# Fitting a minibinder to the helices of PilT

Let's begin with a glycine. It sits in a helix of our target, the twitching motility protein PilT from Bacillota, one turn from another glycine on either side. With no side chains, these three leave a stretch of helix backbone open to a partner.

Here is the target: MIKLIVGNKGTGKTKILIDMVNHSLETSGGNVVVLEKGAKLTFDLKHTARLIDVEHYKIDGYGMFYGFVAGLLACNYDITDLYVDSILKIGGRDFEALGKILDALNALAEENNTTLVFTVSADASELPESVKKYL

And here is the starting minibinder, 71 residues long: GILDKLDKDVKKVYLFLSPKDKDKFKFYVVDDDDPEEIKKILEEKIKDFEKGPQAVLVVVDKNEKKKTIKN

Modelled complex:
């Protein structure tokens, strides 16, 4: 299942993400993983969350990101929730490409019984239907 | 082995190597026009890693279709 947290910078998306992560840690029977670009969430998350800075693997673009998530989920069957902060910093503002990667990630999430949650720094009115369908 | 499952239409492989300590994995992008060169590079990366890793290949073919192969 895919969930999106959409809004322009400064609209509280990161706070919502942090609250959701901390709630998942209380309710999940498996591991909760957080992906970010730059290690900025370390002090806001409970230490039981697995925080991964994608910069360490030089992840750039939606293709590499898909490969990384697919590998991560295949190696770690116990991941129930995967949170991704600032997906546009990873893959850029090509929203049609975003829609295509969300379709691929949704199929992956269903296969692995995983919930994927993304923050998207954009106004909802900018998003095409291929992305809005995950709201 | 796992590399025998690669089709001849492979264009790119995202290689994920997970050791026994799952906190320290490696991630590589292997990209070449020649499928045999891709296979050779993958073999070298797996061999250079610690013995007995969990290896996951996300294989992208020339039509941009993706599949996941794991040992």
């Amino acid at each position: 299942m895919i969930k999106l947290i959409v809004g322009n910078k400064g609209t509280g998306k990161t706070k919502i993400l942090i609250d959701m992560v901390n709630h998942s840690l209380e309710t999940s029977g498996g591991n909760v993983v957080v992906l970010e670009k730059g290690a900025k969430l370390t002090f806001d998350l409970k230490h039981t969350a697995r925080l991964i800075d994608v910069e360490h693997y030089k992840i750039d673009g939606y293709g590499m990101f898909y490969g990384f998530v697919a590998g991560l989920l295949a190696c770690n069957y116990d991941i129930t929730d995967l949170y991704v902060d600032s997906i546009l910093k990873i893959g850029g503002r090509d929203f049609e490409a975003l829609g295509k990667i969300l379709d691929a990630l949704n199929a992956l999430a269903e296969e692995n019984n995983t919930t994927l949650v993304f923050t998207v720094s954009a106004d909802a009115s900018e998003l095409p239907e291929s992305v809005k369908k995950y709201l | 082995g796992i590399l025998d499952k690669l089709d001849k239409d492979v264009k790119k492989v995202y290689l994920f190597l997970s050791p026994k300590d799952k906190d320290k994995f490696k991630f590589y992008v292997v990209d070449d026009d020649d499928p045999e060169e891709i296979k050779k590079i993958l073999e070298e990366k797996i061999k250079d890693f610690e013995k007995g890793p969990q290896a996951v290949l996300v294989v992208v073919d020339k039509n941009e279709k993706k599949k996941t192969i794991k040992n």

That central glycine is the target's Gly67, between Gly63 and Gly71. Around them lie Tyr57, Met64, Tyr66, Phe68, Leu72 and Cys75, and the binder meets this surface with four strands and a loop. All the structures and effects we discuss come from computation on the interface, and none from experiment. Each mutant is made from, and compared with, the best design so far, which I call the template.

## 1. Y14E and Q54V

We first make two mutations. The binder's Tyr14, on strand 1, lies against the target's Gly63, Met64 and Gly67 and hydrogen bonds to the Gly63 backbone. Its Gln54, on strand 3, touches target Cys75.

The mutant ranks far lower, and no reliable binding mode emerges. Putting a charge where a ring covered the helix is a plausible cause, though we cannot separate the two mutations.

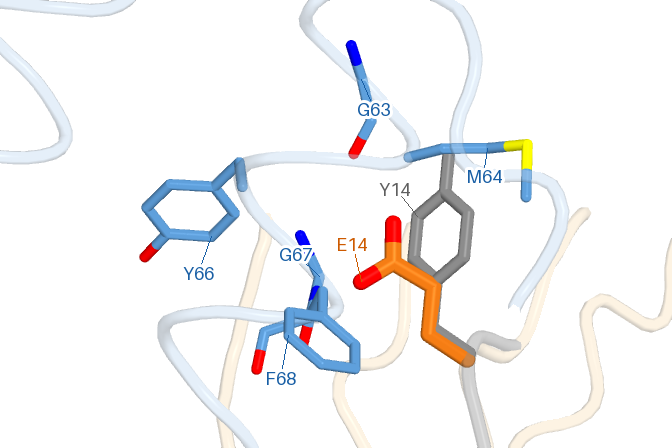
Y14E, laid onto the earlier design's pose, with the old side chain gray, the new one orange, and target Gly63, Met64 and Gly67 among the residues in blue. In every panel, a dashed line is a polar contact in that particular model; the description keeps to bonds found in a majority of the models.

## 2. K66Y

On strand 4, the binder's Lys66 rests against a target residue that happens to share its number, Tyr66.

With tyrosine here, the design ranks higher and becomes our template. The partner is still target Tyr66, so I suspect that a rigid ring offers it a better surface than a flexible lysine does.

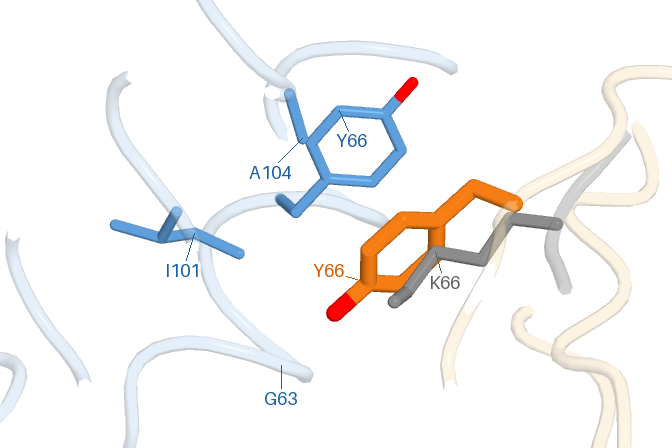
K66Y, with target Gly63, Tyr66, Ile101 and Ala104.

## 3. F16Y

Now we add a hydroxyl to the binder's Phe16, a strand 1 residue covering the target's Phe68, Gly71, Leu72 and Cys75.

This ranks far lower, with no dependable placement of the binder. A hydroxyl may be awkward to accommodate in this particular template, but we have no contacts to confirm that.

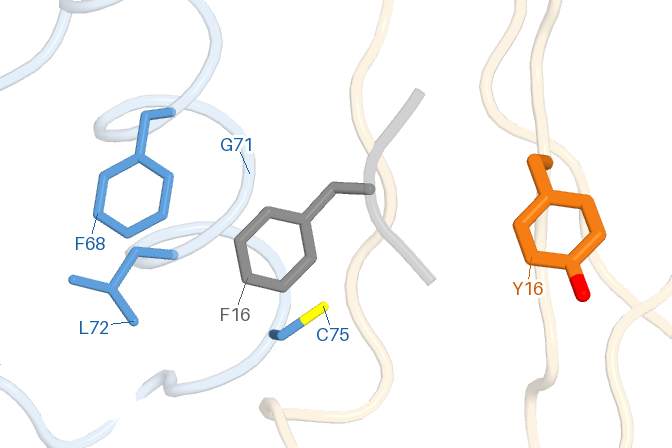
F16Y, laid onto the earlier design's pose, beside target Phe68, Gly71, Leu72 and Cys75.

## 4. F25P

The binder's Phe25 reaches from a loop to the target's Tyr57, Phe68 and Leu72. What happens with proline?

The mutant ranks higher, and we carry it forward. Pro25 keeps only Tyr57 of those partners, and in this model its backbone also hydrogen bonds to that residue. Proline restricts the backbone, so a favorable loop shape may outweigh the lost aromatic surface.

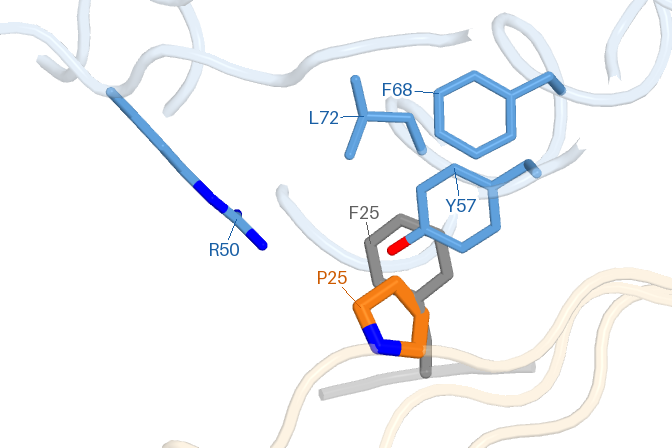
F25P, with target Arg50, Tyr57, Phe68 and Leu72.

## 5. F16T

We return to the binder's Phe16, still spanning target Phe68, Gly71, Leu72 and Cys75, and try threonine.

The result ranks lower. Thr16 reaches only Gly71, and the binder's Tyr66 loses contacts it has in the template with target Ile101 and Ala104. Binder Val56 picks up Cys75, but that apparently cannot make up for the missing ring.

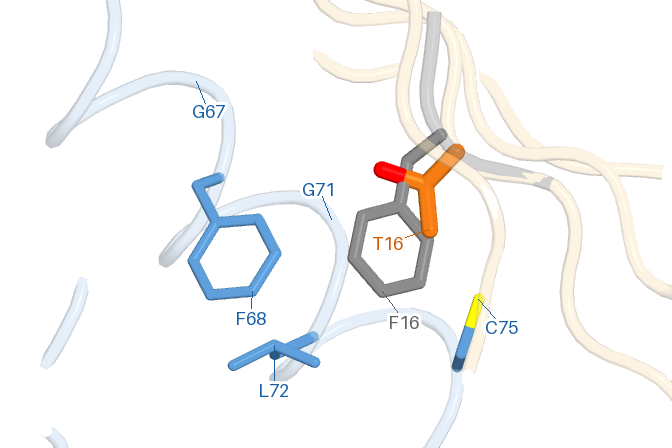
F16T, facing target Gly67, Phe68, Gly71, Leu72 and Cys75.

## 6. F16Y and V29T

Here tyrosine again replaces Phe16 over that same patch, while threonine replaces the binder's Val29, which touches target Met64 from strand 2.

Together they rank higher, and both enter the template. Tyr16 keeps all four of phenylalanine's partners, and Thr29 only grazes Met64. Notice the contrast with mutant 3: tyrosine now comes with Pro25 and Thr29, so its effect seems to depend on its surroundings. The contacts don't explain the gain, and neither mutation can claim it alone.

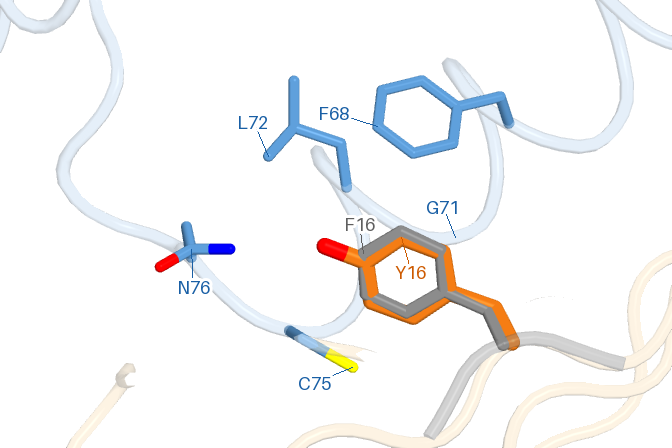
F16Y, with target Phe68, Gly71, Leu72, Cys75 and Asn76.

## 7. S18Y

Further along strand 1, the binder's small Ser18 sits against target Cys75.

Tyrosine at this position ranks far lower, and the prediction cannot settle on a complex. Most likely there is too little room for a ring at this end of the target helix.

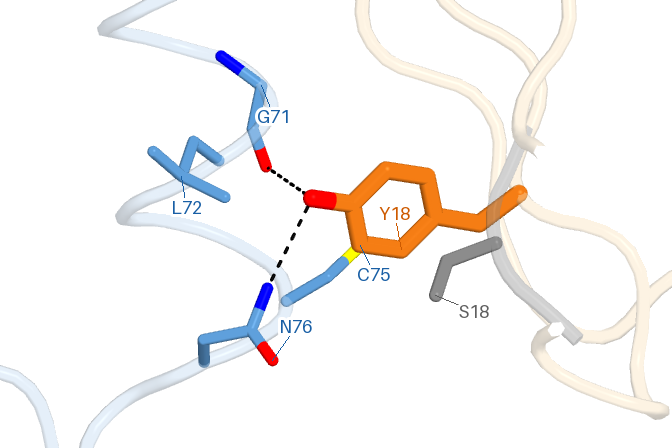
S18Y, near target Gly71, Leu72, Cys75 and Asn76.

## 8. K24I and F27I

Next, two binder residues become isoleucine. Lys24, in the loop, just brushes target Tyr57. Phe27, on strand 2, nestles among the target's Tyr57, Ile59, Met64, Gly67 and Phe68.

The pair ranks far lower and yields no trustworthy arrangement. My suspicion falls on F27I, since a shorter, branched side chain would struggle to reach all those partners, but K24I may contribute.

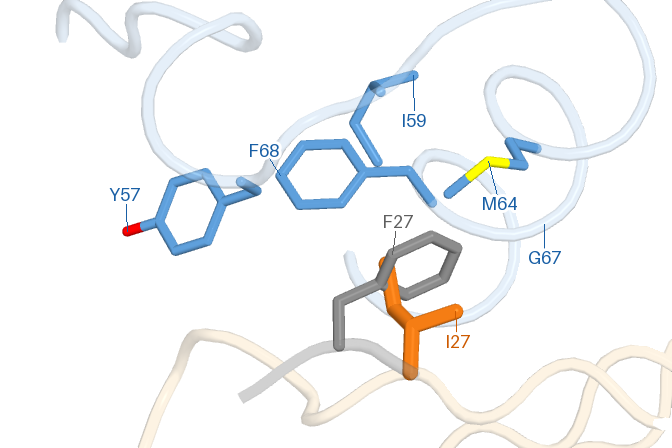
F27I, among target Tyr57, Ile59, Met64, Gly67 and Phe68.

## 9. F27L and K70E

This time leucine takes the place of Phe27 in that hydrophobic cluster. We also reverse the charge of the binder's Lys70, on strand 4, which hardly reaches target Ala74 and Tyr77.

Again the mutant ranks far lower, without a credible docked structure. Hydrophobicity alone may be insufficient at position 27, although the charge reversal clouds that reading.

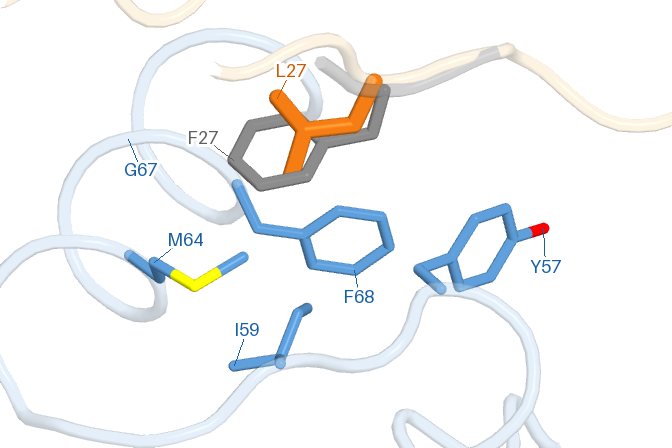
F27L, surrounded by target Tyr57, Ile59, Met64, Gly67 and Phe68.

## 10. Y16F and Y66V

Now we change two binder tyrosines. Tyr16 covers target Phe68, Gly71, Leu72 and Cys75, and Tyr66 meets the target's Tyr66, Ile101 and Ala104.

This combination ranks far lower. Phe16 retains the same partners, but Val66 holds only target Tyr66, and the binder's Tyr14 loses a hydrogen bond to the backbone of target Met64. Valine's short reach looks like part of the problem, and the missing hydroxyl at position 16 could matter too.

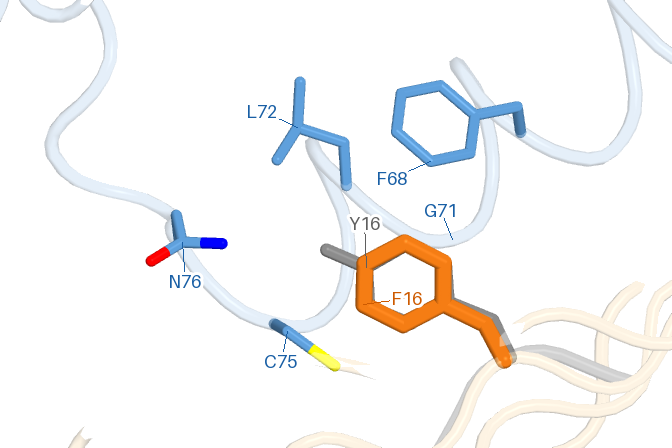
Y16F, with target Phe68, Gly71, Leu72, Cys75 and Asn76.

## 11. Y16F and V58N

The same Y16F mutation, over the same patch, now comes with asparagine in place of the binder's Val58, a strand 3 residue lying on target Tyr66 and Gly67.

We get a far lower ranking. Phe16 again keeps its partners. Asn58 touches Gly67 and hydrogen bonds to its backbone but leaves target Tyr66, while binder Tyr66 loses target Ala104. The new bond perhaps fails to repay the cost of burying an amide, though Y16F may share the blame.

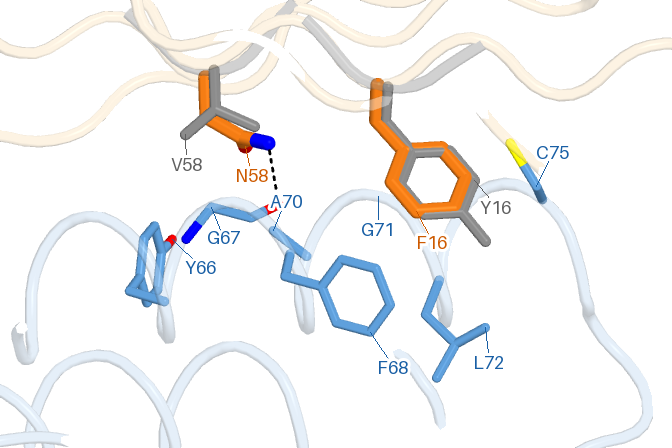
Y16F and V58N, along target Tyr66, Gly67, Phe68, Gly71, Leu72 and Cys75.

## 12. Q54M and V56L

Staying on strand 3, we mutate the binder's Gln54, which contacts target Cys75, and Val56, which contacts target Gly71 and Ala74.

The mutant ranks far lower. Met54 scarcely meets Cys75, and Leu56 has no consistent partner. Elsewhere, binder Val58 loses target Tyr66 and Gly67, and binder Tyr66 loses Ile101. The binder's Pro53 and Leu57 now touch Cys75 and Gly67 respectively, and its Pro25 regains a backbone hydrogen bond to Tyr57 that the template lacks. This suggests that the strand shifts, possibly because leucine is too bulky to lie so near the helix.

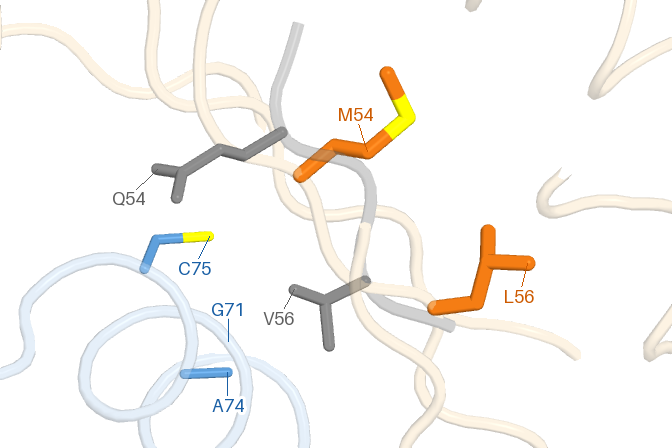
Q54M and V56L, opposite target Gly71, Ala74 and Cys75.

## 13. T29P

The binder's Thr29 makes only glancing contact with target Met64, and we replace it with proline.

The ranking is about the same, so Thr29 stays. Pro29 sits more fully against Met64, which suggests that this extra contact counts for little, or is offset by the cost of proline in a strand.

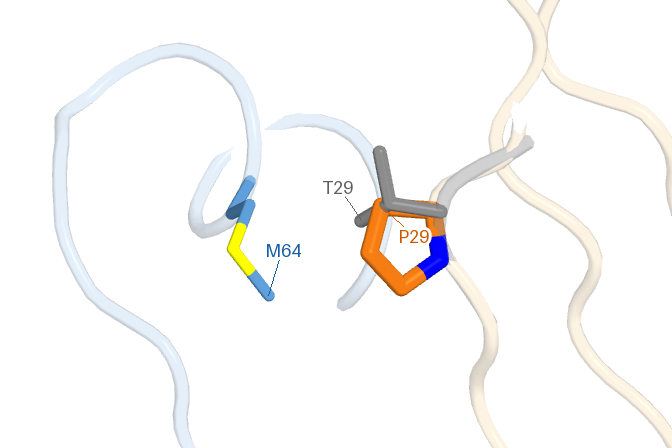
T29P, next to target Met64.

## 14. Y66W

What about tryptophan for the binder's Tyr66, against the target's Tyr66, Ile101 and Ala104?

It ranks far lower. Trp66 touches the same three residues, so the contacts offer no explanation. The larger ring system may simply fit them less comfortably.

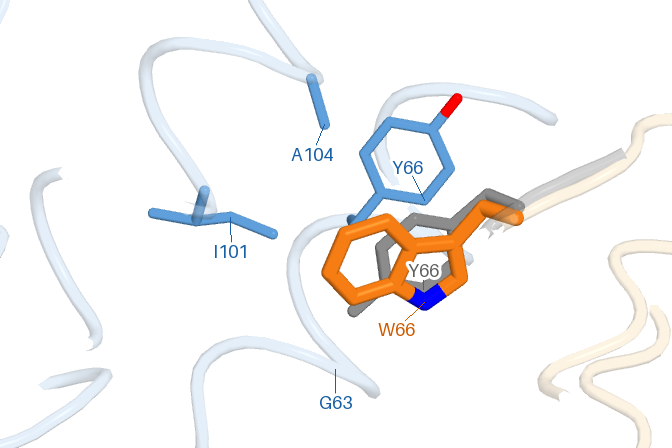
Y66W, with target Gly63, Tyr66, Ile101 and Ala104.

## 15. Y16W

We put the same question to the binder's Tyr16, over target Phe68, Gly71, Leu72 and Cys75.

Here too, tryptophan ranks far lower. It keeps those partners, and binder Val58 gains target Ala70, but binder Ser18 loses Cys75 and binder Tyr66 loses Ile101. I read this as extra bulk nudging the sheet out of position.

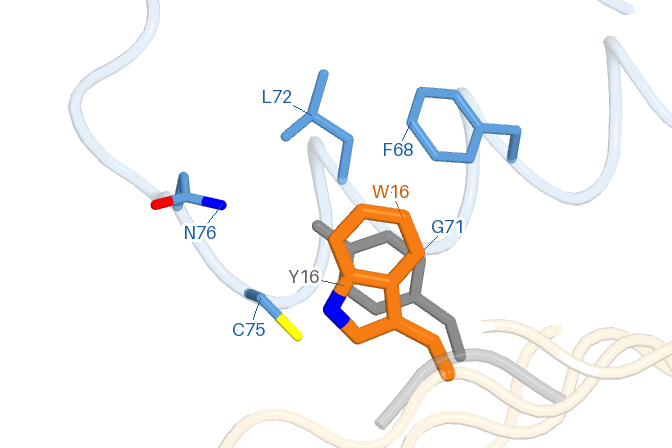
Y16W, against target Phe68, Gly71, Leu72, Cys75 and Asn76.

## 16. F27Q and K70E

Glutamine now replaces the binder's Phe27 among target Tyr57, Ile59, Met64, Gly67 and Phe68. Its Lys70, on the fringe of target Ala74 and Tyr77, again becomes glutamate.

This mutant ranks far lower, and its position on the target is uncertain. A polar amide probably suits the hydrophobic cluster poorly. All three mutants lacking Phe27 fare alike, which points to the ring, although each carries a second mutation.

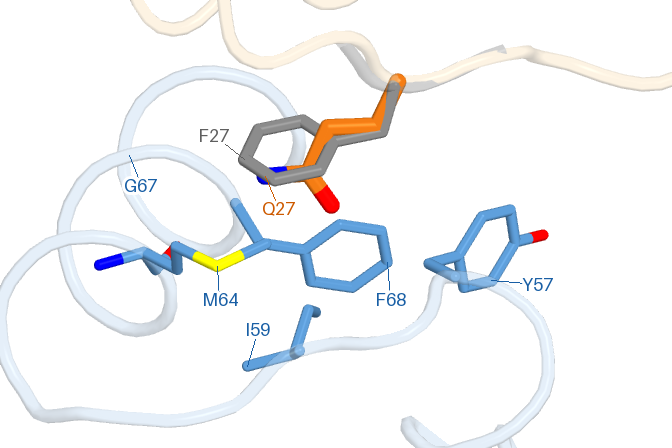
F27Q, laid onto the earlier design's pose, among target Tyr57, Ile59, Met64, Gly67 and Phe68.

## 17. P25I

Back in the binder's loop, Pro25 leans on target Tyr57.

Isoleucine there ranks far lower. Ile25 still touches Tyr57, and binder Lys22 even gains a hydrogen bond to target Asn76, so the contacts don't account for the drop. With proline outranking both phenylalanine and isoleucine, backbone restraint is the likely advantage.

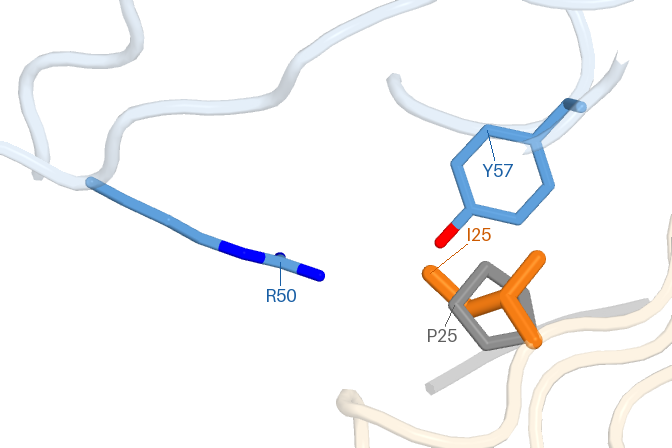
P25I, beside target Arg50 and Tyr57.

## 18. Q54D

The binder's Gln54, resting on target Cys75, becomes a shorter, negatively charged aspartate.

The ranking is essentially unchanged, and the template keeps glutamine. Asp54 only skims Cys75, while binder Lys70 gains a hydrogen bond to the backbone of target Ala74. These changes may cancel, or both may be minor.

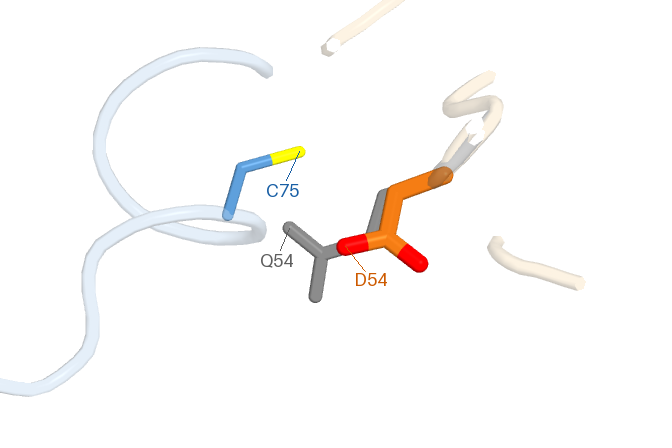
Q54D, with target Cys75.

## What this target wants

The best design overall is mutant 6, which carries F16Y, F25P, V29T and K66Y. It ranks far higher than the start, and its interface is predicted with confidence.

Here is its sequence: GILDKLDKDVKKVYLYLSPKDKDKPKFYTVDDDDPEEIKKILEEKIKDFEKGPQAVLVVVDKNEKYKTIKN

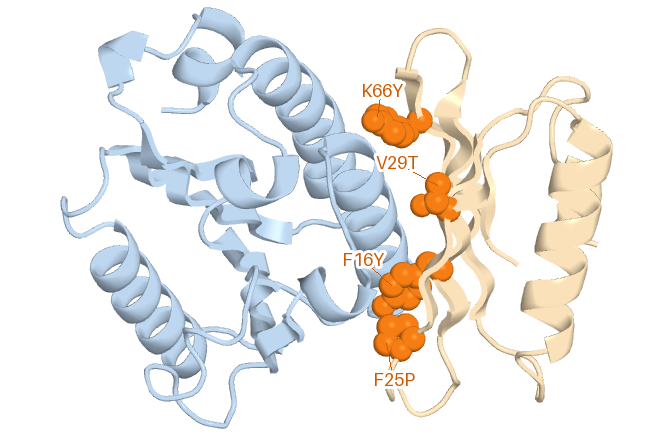
The whole final complex, with the target pale blue, the binder pale orange, and the side chains that differ from the start as orange spheres.

So what should you take away? The predictions favor a sheet that lays aromatic rings around the target's glycine-rich helix. Binder Tyr14 covers Gly63, Met64 and Gly67 and hydrogen bonds to the helix backbone, while binder Phe27 fills the cluster around Tyr57 and Phe68. Binder position 16 prefers a single ring over Gly71 and Leu72, with tyrosine favored only in the company of Pro25 and Thr29. At binder position 66, tyrosine is the best residue tried for the target's Tyr66, Ile101 and Ala104.

Between those rings, the predictions favor compact binder residues, namely Ser18, Val56 and Val58, along with proline at loop position 25. Positions 29 and 54 appear more forgiving. What they disfavor is tryptophan at 16 or 66, a large ring at 18, and mutants that trade the central aromatics for smaller or polar side chains. On this surface, predicted binding seems to depend more on a close fit than on added bulk or an extra hydrogen bond.